Researcher: The target is reactive intermediate/imine deaminase: MIERFHPASFPAPAVPLSHATRAGDFVFVSGQVATDAEAKVYIGDFTREVESVLDNVEAVLAAAGARRDQIVKVGAFLSNAALFAPFNEVYARRFGDAPPARTTVCVDFGHPDVRVEIEAIAYVG

The starting minibinder is: SEKENKEAVKEFAEERLEYLEKEVKQNGKDPELLEQYFQFLERYKPYLDKEEYKKRKKIFKKLQ

Folding the sequences together gives this model.
Amino acid sequence: MIERFHPASFPAPAVPLSHATRAGDFVFVSGQVATDAEAKVYIGDFTREVESVLDNVEAVLAAAGARRDQIVKVGAFLSNAALFAPFNEVYARRFGDAPPARTTVCVDFGHPDVRVEIEAIAYVG
Amino acid sequence: SEKENKEAVKEFAEERLEYLEKEVKQNGKDPELLEQYFQFLERYKPYLDKEEYKKRKKIFKKLQ
Repeated sequence: MIERFHPASFPAPAVPLSHATRAGDFVFVSGQVATDAEAKVYIGDFTREVESVLDNVEAVLAAAGARRDQIVKVGAFLSNAALFAPFNEVYARRFGDAPPARTTVCVDFGHPDVRVEIEAIAYVG
Repeated sequence: SEKENKEAVKEFAEERLEYLEKEVKQNGKDPELLEQYFQFLERYKPYLDKEEYKKRKKIFKKLQ
């Protein structure tokens, strides 16, 4: 059975995705982007953008019954290679001593204001 | 259930706010950390009880 999760205050996806799915012992979190108080794409300081993305990933995990320490794989997507170092600075504050597996790549986003997106897989068994 | 979902997100938000408050106090009320606290508080307000939100808002005002 596949369960689908949407945190209550998150906007309904405009495209065909769920914020998270759970199949057996695994939770899959769709890519999250930075959002402001009205849940719109946040534009501003890159450090705050990364913090917002990570907060949104954790909120989606919580809605699906998972925690940050249960993440086994992260996919990180950046708009520019120059963002790699400042991304890692913020990321390391959240995933200190026992980081999950990770892929980081640079991509073009479909939204002009997005500079960072993070997806995650958690193991809850 | 939707109730358990919302309560789990609330627990996350409360833990995050406690962490951010501690960081602000320990780092001399760094304006960057204050802004992080404010942005998180306002973004996750729907998950907080009315009295909890008011309490956190007062803490923010005292820290600026």

Modeller: All structures are modelled, and the effects on binding are estimates untested by experiment.

Researcher: Binder R43 lies against target F10, A37 and A39 and hydrogen-bonds to T35. What does R43L do?

Modeller: It comes out far behind the starting design, our reference, in the prediction. Leucine still touches target A37 and A39 but loses F10 and the hydrogen bond, suggesting that arginine's reach and polar tip matter.

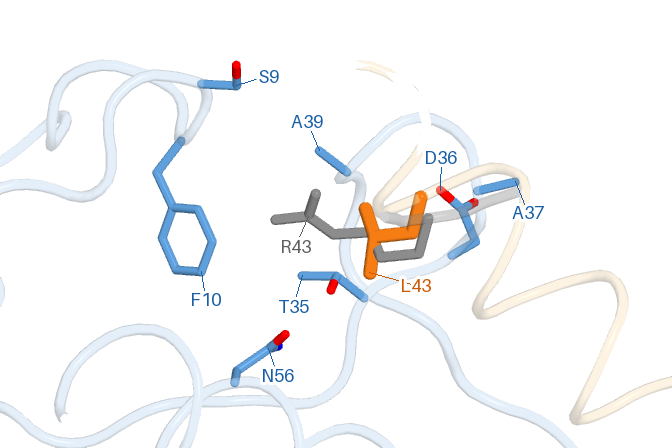
R43L near target F10, T35 and A37, with the old side chain gray, the new one orange and target residues blue. Only one of the repeated predictions is pictured each time, with dashes for its possible hydrogen bonds; only those that persist from model to model count as bonds in the text.

Researcher: What about E32R/E35A/R43W/P46L? Besides R43, this replaces E32 and E35, which meet target R48, and P46, which touches target S9.

Modeller: It is predicted to be very damaging. The mutant has no reliable placement on the target, and no single replacement can be blamed.

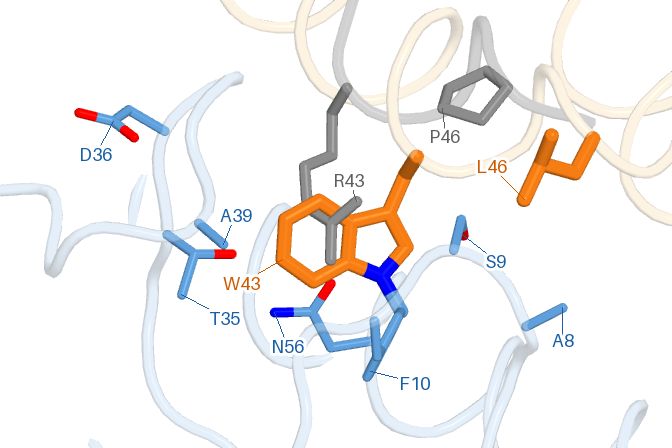
R43W/P46L near target S9, F10 and T35.

Researcher: And V9A/F12E/R16L/E35K? V9 touches target A62 and A63, F12 covers target D55, E58 and A59, R16 salt-bridges target E51 and D55, and E35 meets target R48.

Modeller: This falls far behind in the prediction, with its docking uncertain. Losing nonpolar packing and putting glutamate beside target acids may both contribute.

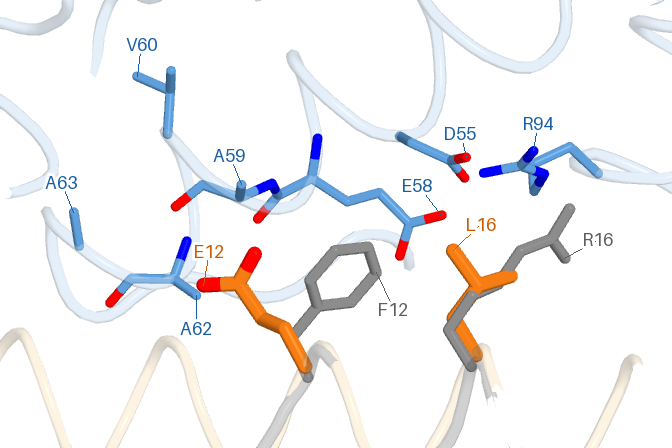
F12E/R16L overlaid on the reference pose, near target D55, E58 and A59.

Researcher: Binder Q39 only grazes target Y42 and R48. How does Q39E fare?

Modeller: It is predicted to be tolerated, about level with the reference, which stays. Binder E39 and E35 both gain salt bridges to target R48, perhaps offset by the cost of drawing charges out of water.

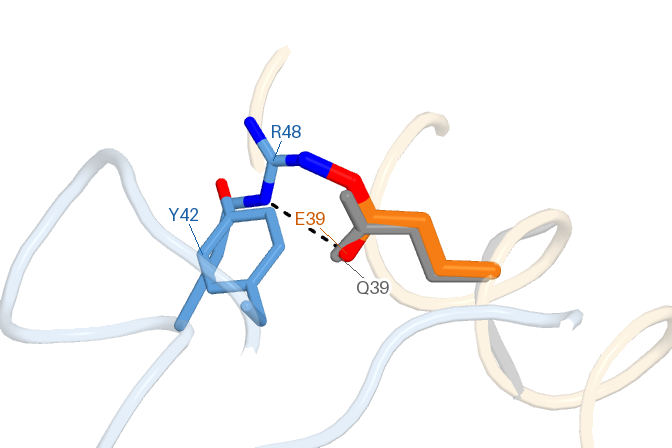
Q39E beside target Y42 and R48.

Researcher: Binder F40 rests against target D55. What happens with F40Q?

Modeller: The prediction puts it far behind, without a dependable bound arrangement. Although its neighbour is an acid, the ring probably supplies packing that a flexible amide cannot.

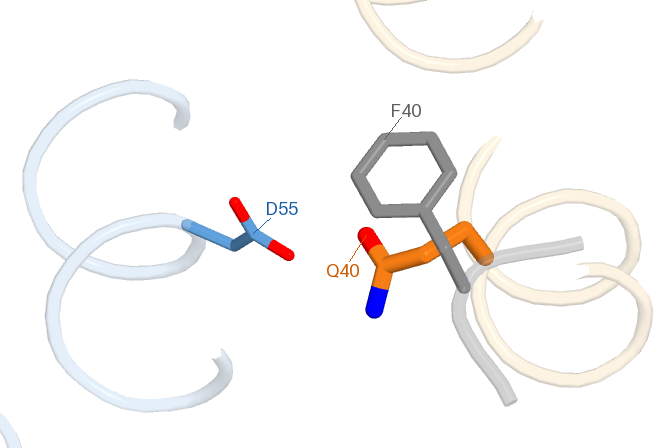
F40Q beside target D55.

Researcher: What of R16V/E35Y/Y44R/Y47W? R16 pairs with target E51 and D55, and E35 meets target R48. Y44 hydrogen-bonds to target D55 and N56, and Y47 to target A8 and S9.

Modeller: The combination is predicted to be severely damaging. No trustworthy complex emerges, so contacts cannot reveal which loss matters.

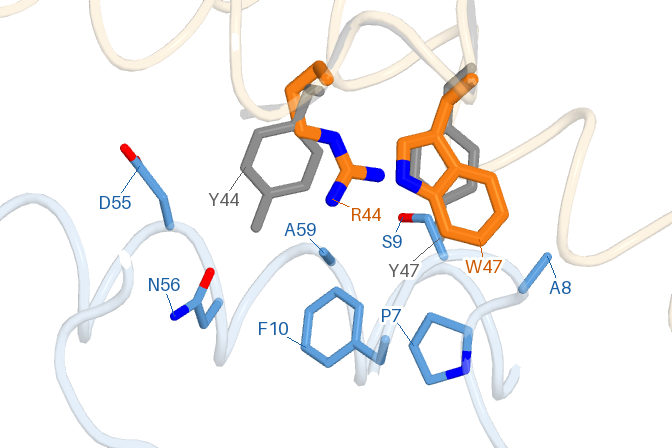
Y44R/Y47W overlaid on the reference pose, near target A8, S9, D55 and N56.

Researcher: And F12W, where phenylalanine covers target D55, E58 and A59?

Modeller: It comes out ahead in the prediction and becomes the reference. Tryptophan keeps that packing and hydrogen-bonds to target E58, so its broader ring and NH donor plausibly suit this acidic patch. Contacts also shift elsewhere, with binder K3 reaching target E3 and R4.

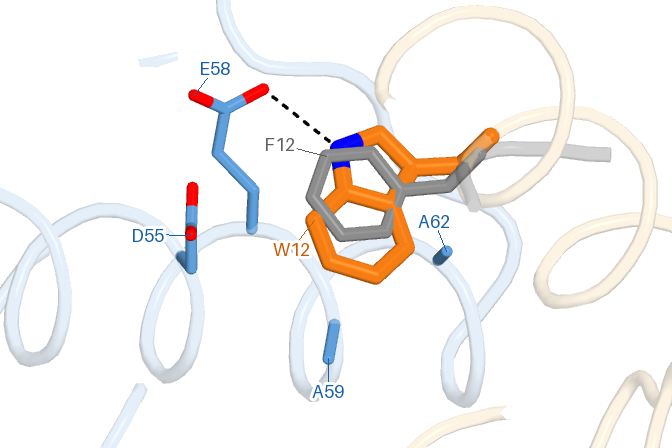
F12W near target D55, E58 and A59.

Researcher: How about K3D/N5M/V9Y/Y44Q? K3 salt-bridges target E3, N5 makes a backbone hydrogen bond with target A63, V9 touches target A62 and A63, and Y44 meets target A59.

Modeller: Heavy damage is predicted, and the binder's position is unresolved. Charge reversal near target E3 or crowding at the alanines could contribute.

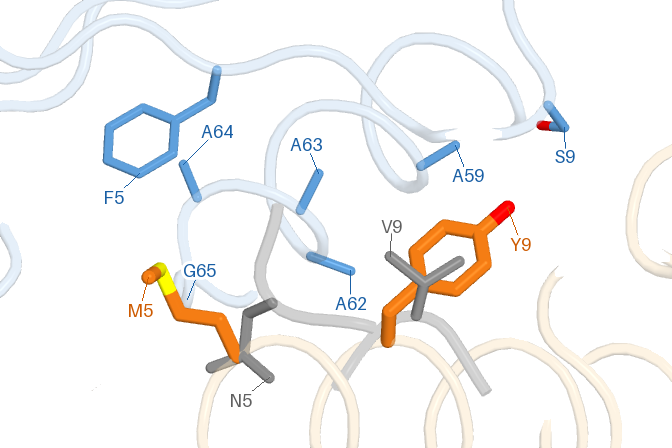
V9Y/N5M near target F5, A62 and A63.

Researcher: What about N5Q/Q36Y/F38H/P46V? N5 has that backbone bond, Q36 leans on target R48, and F38 and P46 lack persistent target contacts.

Modeller: This mutant comes out ahead in the prediction, and all its replacements enter the reference. Binder Y36 lies against target R48, E51 and S52 and hydrogen-bonds to D55. Binder Q5 meets target F5 and A63, while H38 stays off the target and V46 only brushes it. Broader packing may explain the gain, though no replacement is isolated.

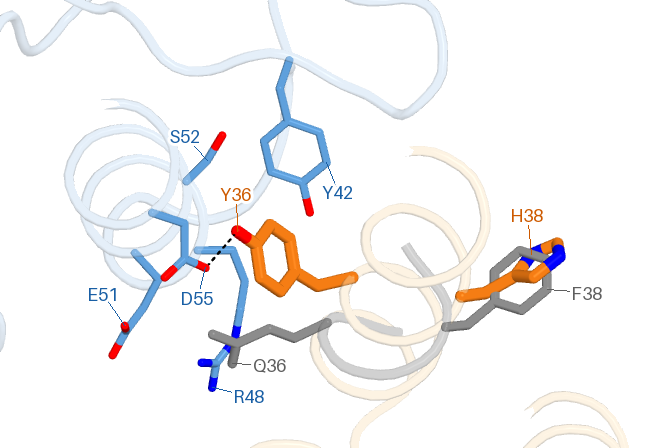
Q36Y/F38H with target R48, E51, S52 and D55.

Researcher: And K6R/L34V/Q39F/Y44F? K6 and L34 have no lasting target partners, Q39 touches target Y42, and Y44 touches target S9 and A59.

Modeller: The prediction places it ahead, making it the reference. Binder F39 spreads over target D36, Y42, R48 and S52, and F44 over target F10, D55 and A59. With binder R6 only skimming the target and V34 lacking contact, aromatic packing is the likeliest reason, though individual shares are unknown.

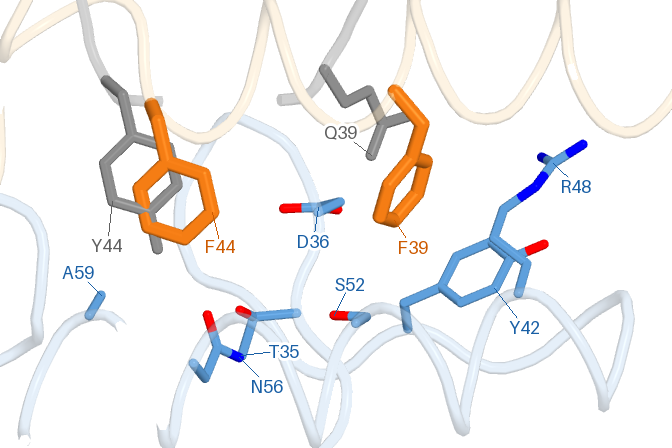
Y44F/Q39F near target D36, Y42, R48 and A59.

Researcher: What does W12V/Y36K/F40N/Y47D do? W12, Y36 and F40 all contact target D55, and Y47 hydrogen-bonds to the backbone of target A8.

Modeller: It is predicted to be highly damaging. No convincing docking remains, plausibly because so much aromatic surface disappears together.

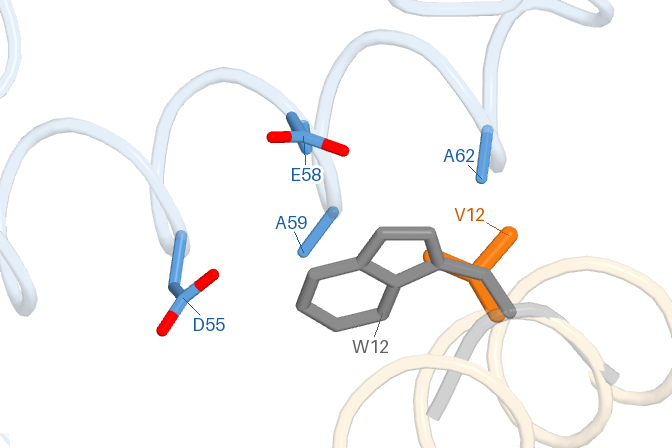
W12V overlaid on the reference pose, near target D55, E58, A59 and A62.

Researcher: Binder A8 hardly reaches target A62. What about A8M?

Modeller: It comes out behind in the prediction. Methionine settles against target A62 and G65, while binder W12 loses target A62 and binder Y36 loses its bond to the target E51 backbone. The added bulk may disturb more useful contacts.

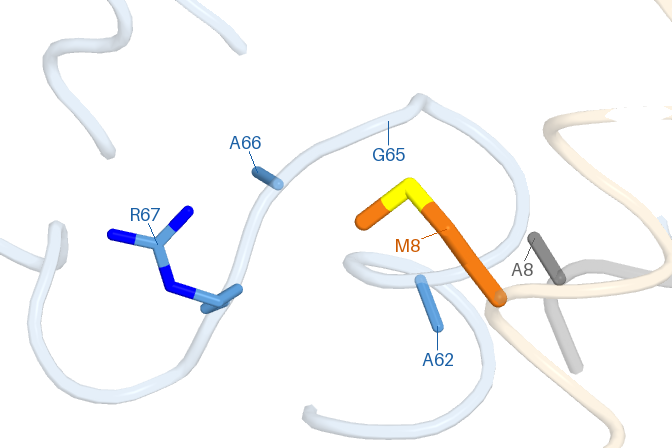
A8M near target A62 and G65.

Researcher: And W12Y/Y36H/F40H/R43Y? This changes the rings around target D55, plus R43, which now hydrogen-bonds to target S9, T35 and N56.

Modeller: It lands far behind in the prediction, with no clear binding geometry. Aromatic character alone seems insufficient across these positions.

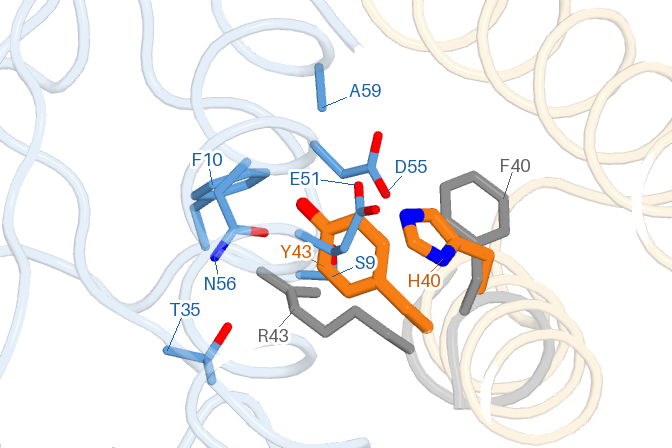
R43Y/F40H overlaid on the reference pose, near target S9, T35, D55 and N56.

Researcher: How does R6P/V9L/E35Q/Y36F fare? R6 skims target A8, V9 touches target A62 and A63, E35 salt-bridges target R48, and Y36 hydrogen-bonds to target E51, S52 and D55.

Modeller: It is predicted to be very damaging. Binder F36 still packs but loses those hydrogen bonds, Q35 loses the salt bridge, and L9 adds target A59. The polar losses may be responsible, though proline could also disrupt the binder's first helix.

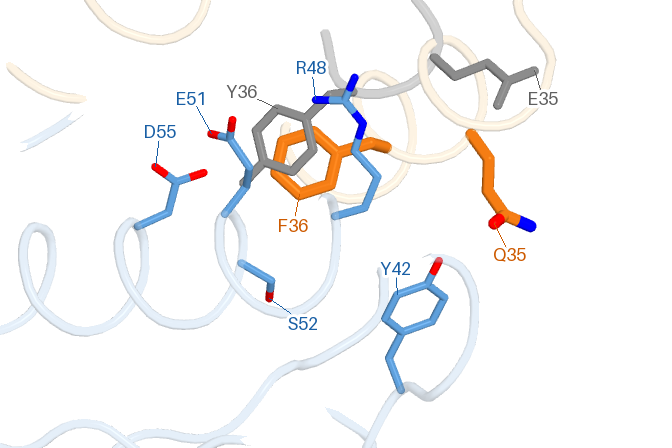
Y36F/E35Q near target R48, E51, S52 and D55.

Researcher: What of E35Q/R43M/V46A/Y47W? E35 pairs with target R48, R43 bonds to target S9, T35 and N56, V46 brushes target S9, and Y47 bonds to target A8.

Modeller: The prediction leaves it far behind. Binder M43 makes only glancing contacts, Q35 trades the salt bridge for a hydrogen bond, and W47 covers target P7 through F10 without the backbone bond. Losing arginine's network is a plausible cause, consistent with R43L, but is not isolated here.

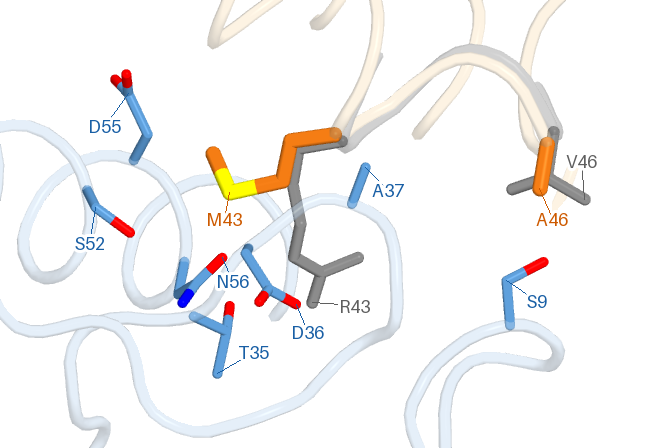
R43M/V46A near target S9, T35 and N56.

Researcher: Binder K57, in the third helix, has no sustained target contact. What does K57E do?

Modeller: It is predicted to be damaging. Glutamate also stays off the target, and the small contact shifts elsewhere do not clearly explain the result.

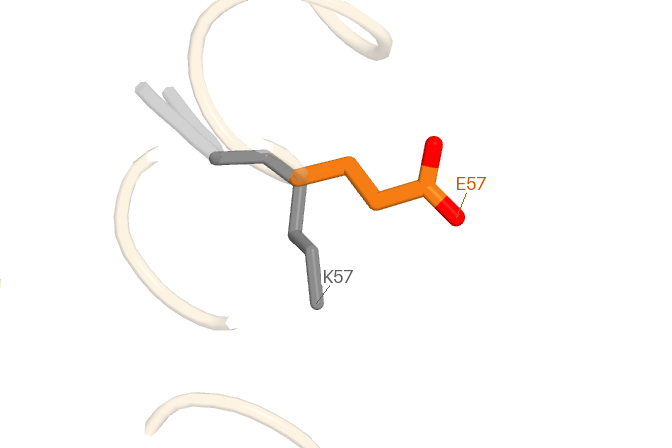
K57E, with no target residue near enough to draw.

Researcher: And W12N? Tryptophan covers target D55, E58, A59 and A62 and hydrogen-bonds to E58.

Modeller: It comes out behind in the prediction. Asparagine touches only target E58 and A62, without the hydrogen bond. Together with F12W, this suggests the site prefers a broad ring carrying a donor.

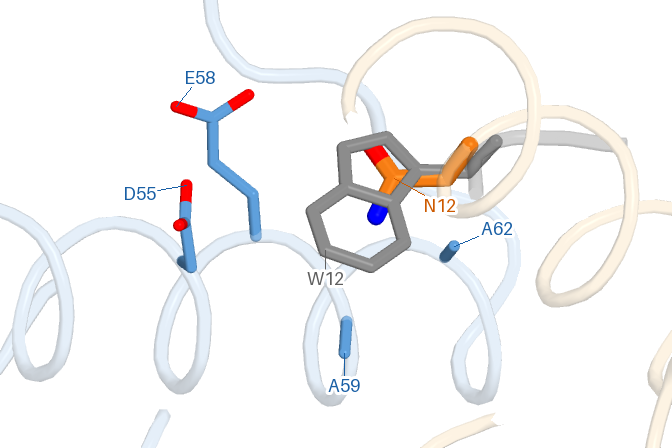
W12N near target D55, E58, A59 and A62.

Researcher: Which design is best overall?

Modeller: The reference carrying N5Q/K6R/F12W/L34V/Q36Y/F38H/Q39F/Y44F/P46V, which comes out far ahead of the start in the prediction: SEKEQREAVKEWAEERLEYLEKEVKQNGKDPELVEYYHFFLERFKVYLDKEEYKKRKKIFKKLQ

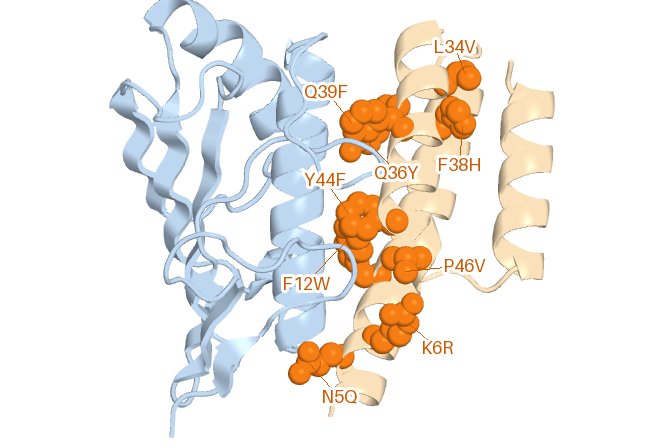
The final complex, with the target pale blue, the binder pale orange and side chains differing from the start as orange spheres.

Researcher: What does this target want from a binder?

Modeller: The predictions favor aromatic packing along the target surface from R48 to A63, supported by well-placed hydrogen bonds. On the binder's first helix, that means tryptophan at 12 beside target E58. Binder Q5 and V9 cover the target's alanines and R16 pairs with target D55, though none of these is changed alone.

On the second helix, they favor phenylalanine at 40 against target D55 and arginine at 43 reaching target S9, T35 and N56. Combined replacements also point, less directly, to hydrogen-bonding tyrosines at 36 and 47, phenylalanines at 39 and 44, and glutamate at 35 facing target R48.

They disfavor smaller polar residues at binder positions 12 and 40, hydrophobic substitutes at 43, methionine at 8 and glutamate at 57. Extra contacts alone are no guide: added salt bridges to target R48 bring no predicted gain, and added bulk may cost contacts already in place.